Designing a nanobody against a bacterial dodecin domain protein

The target is a bacterial dodecin domain-containing protein: MSIARVTEISATSPHGFDDAVKQGLKRASKTLRNIKGVWIKDQNGLVENGELKEFKVNMLVTFELEE

The starting nanobody, numbered sequentially like the target: QVQLVESGGGLVQAGGSLRLSCAASGRTSSINIMGWFRQAPGKEREIVGAILGPRGSTYYADSVRGRVTISRDYAQNTVYLQMNSLKPEDTAVYYCAADGGRPFVEISNEGDYDYWGQGTQVTVSS

Co-folded model of the target and the binder:
């Protein structure tokens, strides 16, 4: 029997929202096994001089614990 | 670096309300997330909730969902925890915590928070 669990993470990238998700999941995979999905809770951008400088994503990561 | 000071703790009867404050000072521009944790006697410290980013998105633990509200006053660098319908099991030392501008934070993981206050006691009598 596997047990599904959810954790929330905040990830930031200077390159784009898709990169923030990818890098966040990559970092999460170092400690979480069997990641099954991600829910994007929200996205925020820092704007300076009319340009997006930081891309932040808050997301829920679903993973399974195996016995 | 960053100093966090909690205030507003005290004794309150069950069913009552209490508002905790956490004032941040120092190099606060790097803070992305501010959270509230609590530790009851003999238990591990656990997340209560957090407020994230400039938009102020919030996270709440299931044990307190619907009874607490986290808000932020950006001008005063202060985060508030409004607690309502308090129960004796809410008795704990409450800690304010902040990240140091990390590119990755697991919200409920206390190890991902860089700065901590000294704690304020909340006691809920029956």

All structures and binding outcomes here are computed, not measured.

The first variant makes T58V in the nanobody's CDR2, where threonine's contacts are unknown because the starting design has no reliable pose. Per the model, the edit probably leaves affinity about the same, so the start remains the current lead. V58 hydrogen bonds to target K41 through its backbone, which needs no particular side chain.

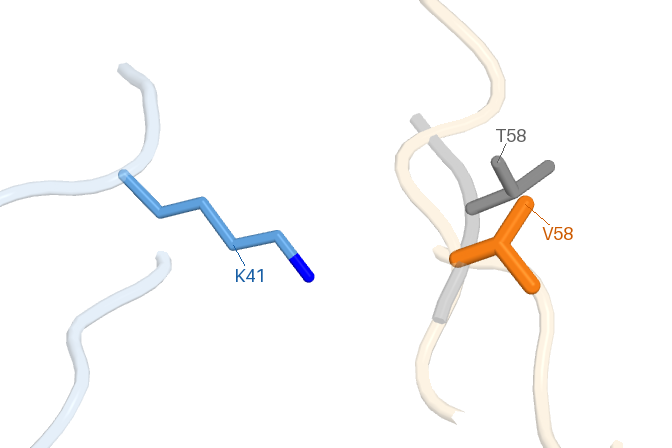
T58V near target K41, with the old side chain gray, the new one orange and target residues blue. Here and below, any dashes link polar atoms that lie close in one sampled model; some don't hold up in repeat predictions, and the text doesn't count them.

N32W replaces a CDR1 asparagine whose contacts are likewise unknown. In simulations, this variant is predicted to bind more favorably, and it becomes the current lead. W32 rests against target N44 and K56, and its broad ring may help settle the nanobody by covering more surface.

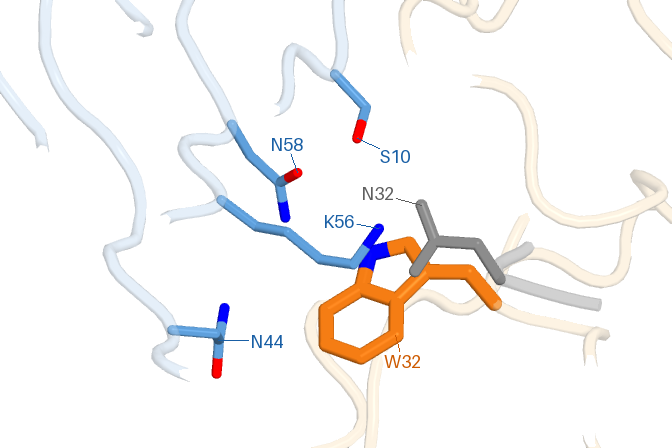
N32W with target S10, N44, K56 and N58.

F104W enlarges a CDR3 ring that packs against target I9 and the helix residues G24, R27 and A28. When it is introduced, predicted binding declines, and the edit is dropped. The model no longer places the nanobody reliably, perhaps because tryptophan is too bulky for this spot between strand and helix.

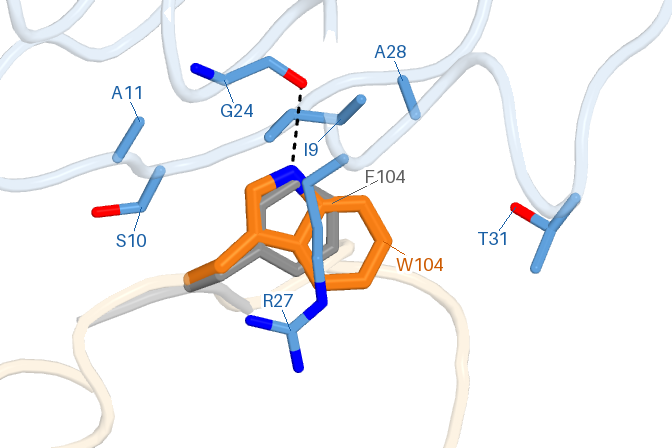
F104W with target I9, G24, R27 and A28.

P103E changes a CDR3 proline whose backbone hydrogen bonds to that of target T12. The predicted outcome is essentially unchanged affinity, and the current lead stays. Glutamate keeps the same bond, suggesting that the backbone is what counts here.

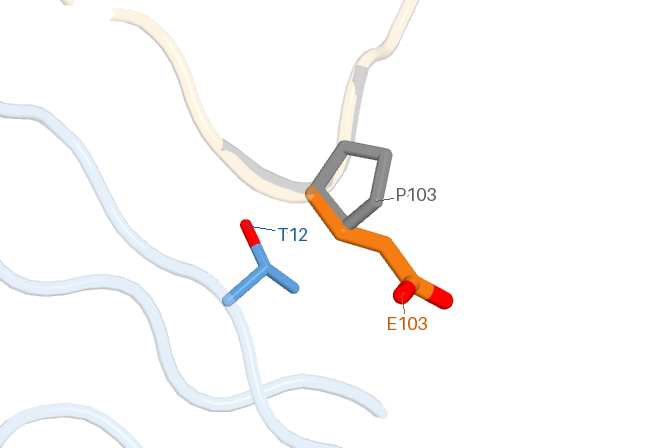
P103E beside target T12.

V105I+S108E alters two CDR3 residues: V105 pairs with the backbone of target S10, and S108 grazes target T7. The pair is likely neutral for predicted binding and is not kept. Both contacts persist, while nanobody E106 trades its hydrogen bond with target T7 for one with T31. Neither side chain seems to add much.

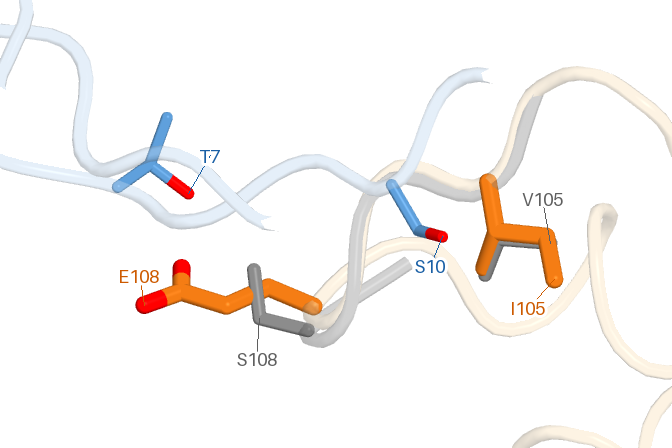
V105I+S108E with target T7 and S10.

L52Y replaces a CDR2 leucine that only brushes target E8 and N58. Taken on its own, it appears to favor binding in the model, and it joins the current lead. Y52 hydrogen bonds to target E8 and K41 and packs against E8, D42 and N58, though nanobody E106 loses contact with target I9. A ring with a polar tip plausibly suits this charged patch.

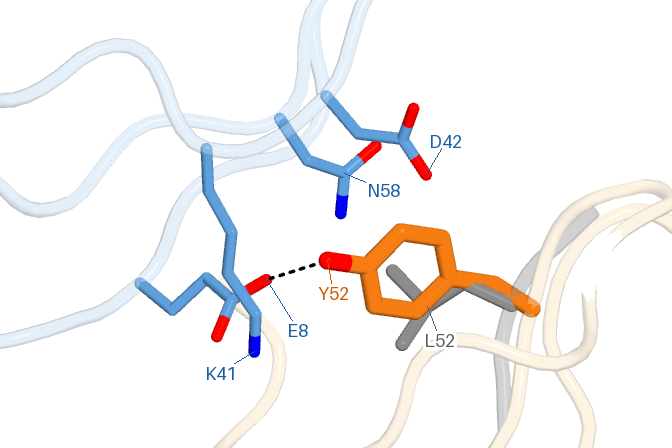
L52Y with target E8, K41, D42 and N58.

Y52F removes just the hydroxyl that reaches target E8 and K41. Per the model, it probably lowers affinity sharply, so tyrosine stays. F52 still lies against E8 and N58, but both hydrogen bonds and the D42 contact disappear. Although nanobody E106 regains target I9, the hydroxyl seems to matter far more.

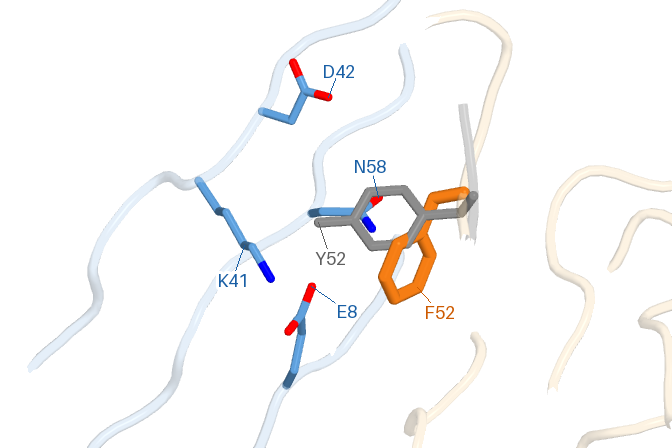
Y52F with target E8, K41, D42 and N58.

P54M+P103E replaces a CDR2 proline that rests on target N44 and revisits the proline paired with T12. In simulations, the variant is predicted to bind more favorably, and both edits enter the current lead. M54 makes a backbone hydrogen bond to target N44 and packs on L46. Nanobody W32 now reaches L46 too, and E106 touches target I9. E103 keeps its backbone bond and was neutral alone in an earlier lead, so P54M is the likelier cause. Methionine offers a backbone NH that proline lacks, plus a greasy partner for leucine.

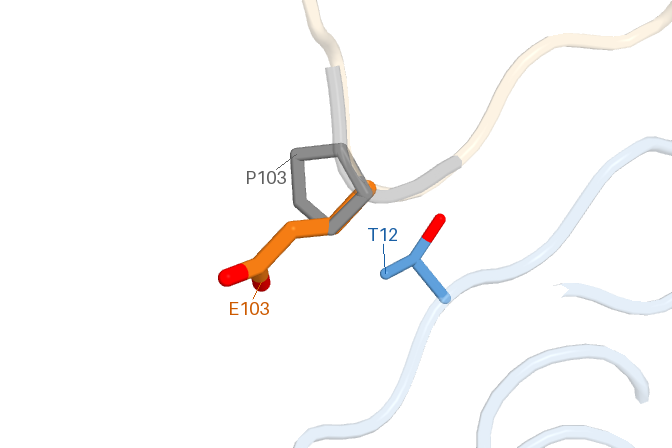
The P103E edit of P54M+P103E, beside target T12.

Y52M+V105L changes the tyrosine bonded to target E8 and K41 and the valine paired with S10. With both introduced, predicted binding declines steeply, and neither is kept. L105 retains its backbone bond, but M52 only packs on E8 and N58. Nanobody S57 loses its bond to target D42 and Y59 leaves E8, while R55 picks up D42. The missing hydroxyl is a plausible cause, though the edits are not separated.

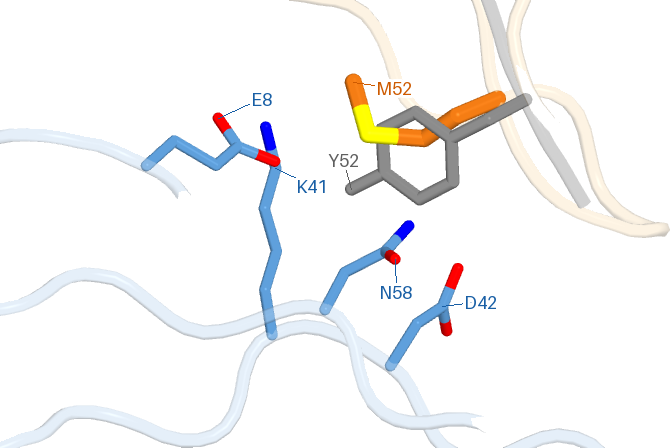
The Y52M edit of Y52M+V105L, with target E8, K41, D42 and N58.

Y52D puts a short acid in place of the ring spanning target E8, K41, D42 and N58. The predicted outcome is a large loss of affinity, so it is discarded. D52 merely skims target K56 and N58, nanobody W32 and M54 lose their contacts with N44, and E106 stops packing on T7. Aspartate is probably too short, and poorly matched to acidic neighbors.

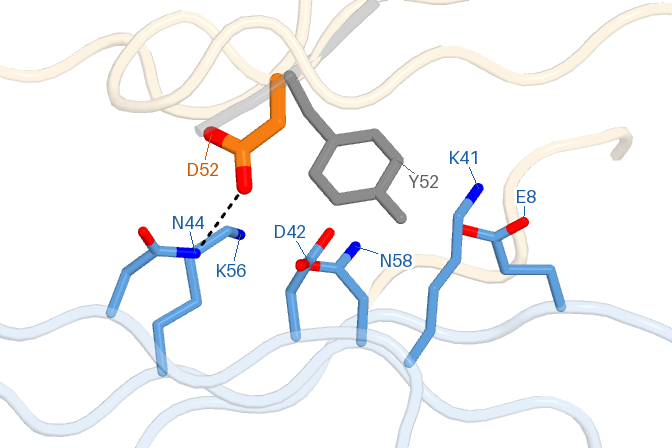
Y52D with target E8, K41, D42, N44, K56 and N58.

Y52K+Y59F replaces two CDR2 tyrosines, the first bonded to target E8 and K41, the second packed on E8. The pair is likely very detrimental to predicted binding and is set aside. K52 forms a salt bridge with E8 but sits near the positive K41, F59 hardly reaches E8, and nanobody M54 loses its bond to target N44. Repulsion may offset the salt bridge, though either edit could contribute.

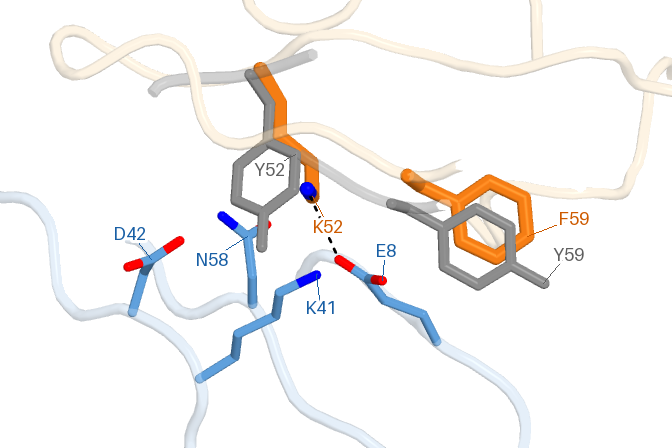
Y52K+Y59F with target E8, K41, D42 and N58.

W32N+E106D reverts the tryptophan lying on target N44, L46 and K56 and shortens a CDR3 glutamate that bonds to T7 and packs on T7 and I9. Together, they appear to strongly disfavor binding in the model, and both are dropped. No reliable pose remains. That fits the earlier gain from tryptophan, but aspartate's shorter reach may also cost something.

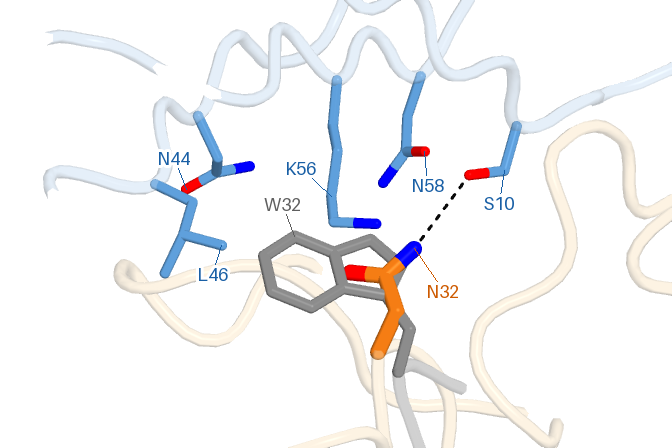
The W32N edit of W32N+E106D, with target N44, L46 and K56.

V105P+I107T changes two CDR3 residues that pair with the target backbone at S10 and E8, respectively, with I107 also packing on E8. Per the model, the pair probably lowers affinity greatly, so the current lead stands. The pose becomes uncertain. Proline cannot donate a backbone hydrogen bond and may break the strand pairing, while threonine offers less nonpolar surface.

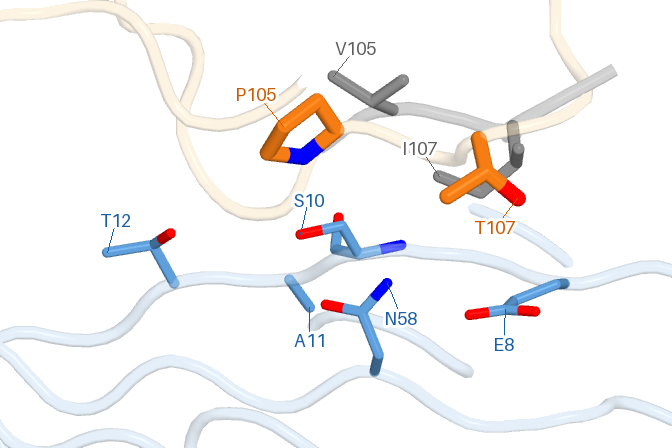
V105P+I107T laid onto the earlier design's pose, with target E8, S10 and T12.

F104L shrinks the side chain nestled against target I9, G24, R27 and A28. In simulations, the variant is predicted to bind far less favorably, and it is not kept. L104 touches A11, Q23 and R27 instead, giving up I9, G24 and A28. Since tryptophan also fared worse, the site seems to favor phenylalanine's size and shape.

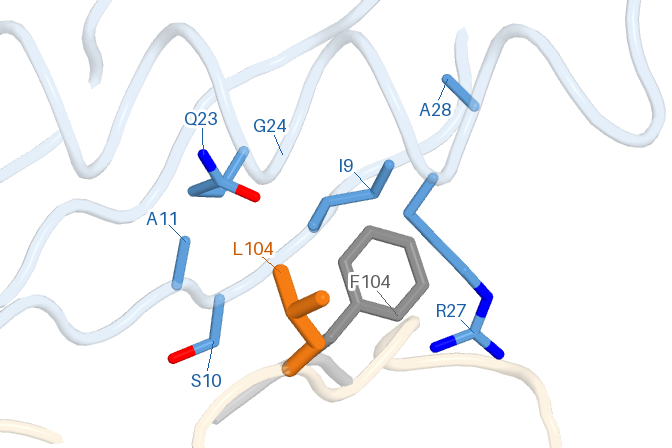
F104L with target I9, A11, Q23, G24, R27 and A28.

Y52F returns, now alongside M54 and E103, again removing the hydroxyl bonded to target E8 and K41. When it is introduced, predicted binding falls sharply, and tyrosine is retained. F52 packs on E8, K41 and N58 without hydrogen bonds, and nanobody W32 and M54 both lose target L46. The hydroxyl may help position neighboring residues too.

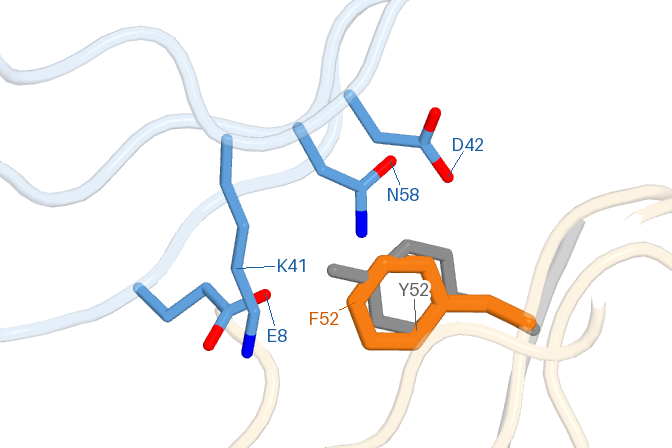
Y52F in the newer lead, with target E8, K41, D42 and N58.

G53L+I107H changes a CDR2 glycine that grazes target N44 and the isoleucine paired with and packed on E8. The predicted outcome is a large loss of affinity, and both edits are discarded. H107 keeps those contacts, adding packing on target I9 and a hydrogen bond to S10. But L53 finds no stable partner, nanobody W32 leaves N44 and L46, and Y52 loses its bond to E8. Replacing glycine may distort CDR2, though histidine's share is unknown.

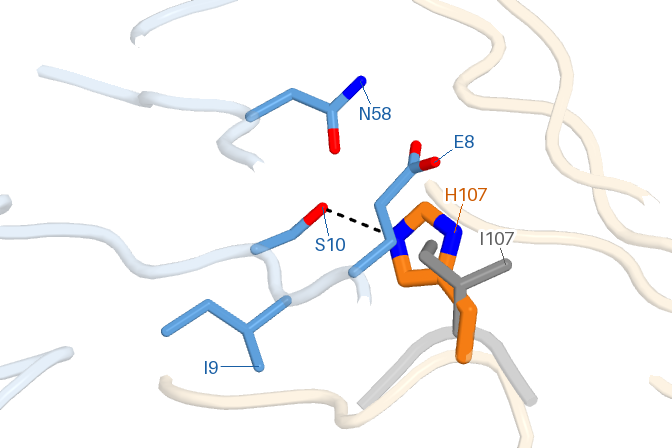
The I107H edit of G53L+I107H, with target E8, I9, S10 and N58.

Y59R replaces the tyrosine resting on target E8. It is likely neutral for predicted binding, so the current lead stays. R59 keeps the packing and adds a salt bridge to E8, while nanobody E106 stops packing on target T7. The contacts do not clearly explain why the new charge pair brings no gain.

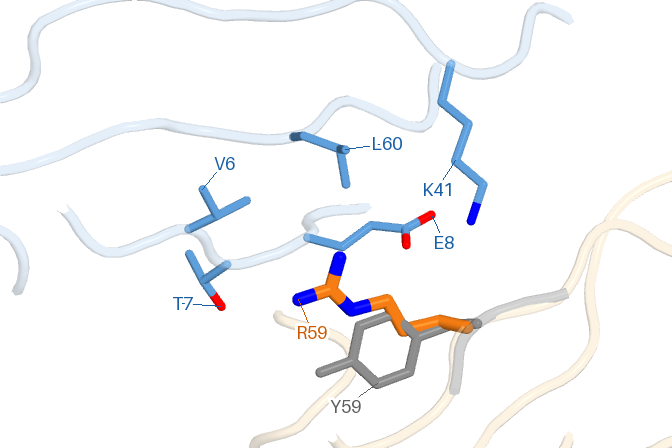
Y59R with target T7, E8 and K41.

Y52F+S57Y removes the hydroxyl bonded to target E8 and K41 and enlarges a CDR2 serine bonded to D42. Together, the edits appear to strongly disfavor binding in the model, and neither is kept. No dependable pose emerges. Y52F alone already caused a large predicted loss, so the effect of S57Y is unclear.

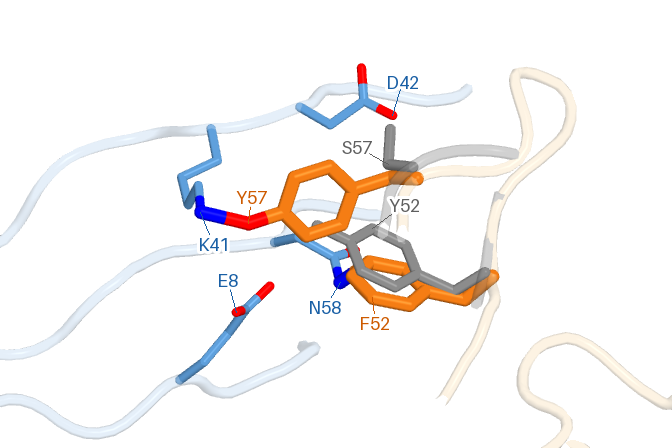
Y52F+S57Y with target E8, K41, D42 and N58.

The best design overall carries N32W+L52Y+P54M+P103E. It is predicted to bind far better than the start, with a moderately confident interface.

Its sequence is: QVQLVESGGGLVQAGGSLRLSCAASGRTSSIWIMGWFRQAPGKEREIVGAIYGMRGSTYYADSVRGRVTISRDYAQNTVYLQMNSLKPEDTAVYYCAADGGREFVEISNEGDYDYWGQGTQVTVSS

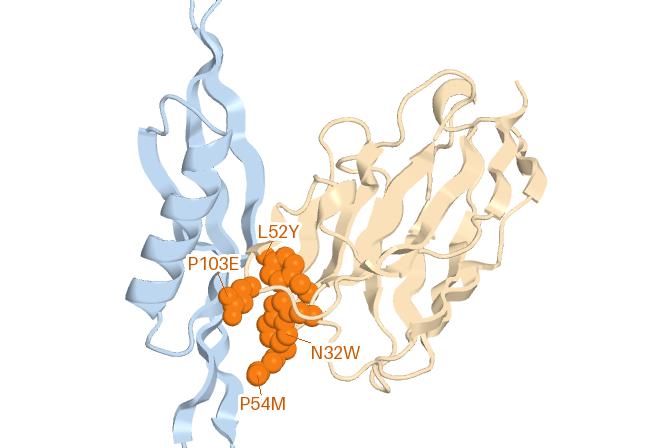
The final complex, with the target pale blue, the nanobody pale orange and side chains that differ from the start as orange spheres.

For this target, the predictions favor a CDR3 whose backbone at 103, 105 and 107 pairs with target T12, S10 and E8. Side chains have some latitude at 103 and 105, but proline at 105 looks risky. Phenylalanine is preferred at 104, between the target's strand and helix, with glutamate at 106 reaching target T7 and I9.

In CDR2, the predictions strongly favor tyrosine at 52, whose hydroxyl can serve both target E8 and K41. Tryptophan at 32 and, probably, methionine at 54 supply useful packing around target N44 and L46. Nanobody S57 and the backbone of T58 add bonds to target D42 and K41, and either tyrosine or arginine serves at 59. The predictions argue against resizing F104, against nonpolar or charged replacements for Y52 and, more tentatively, against adding bulk at G53.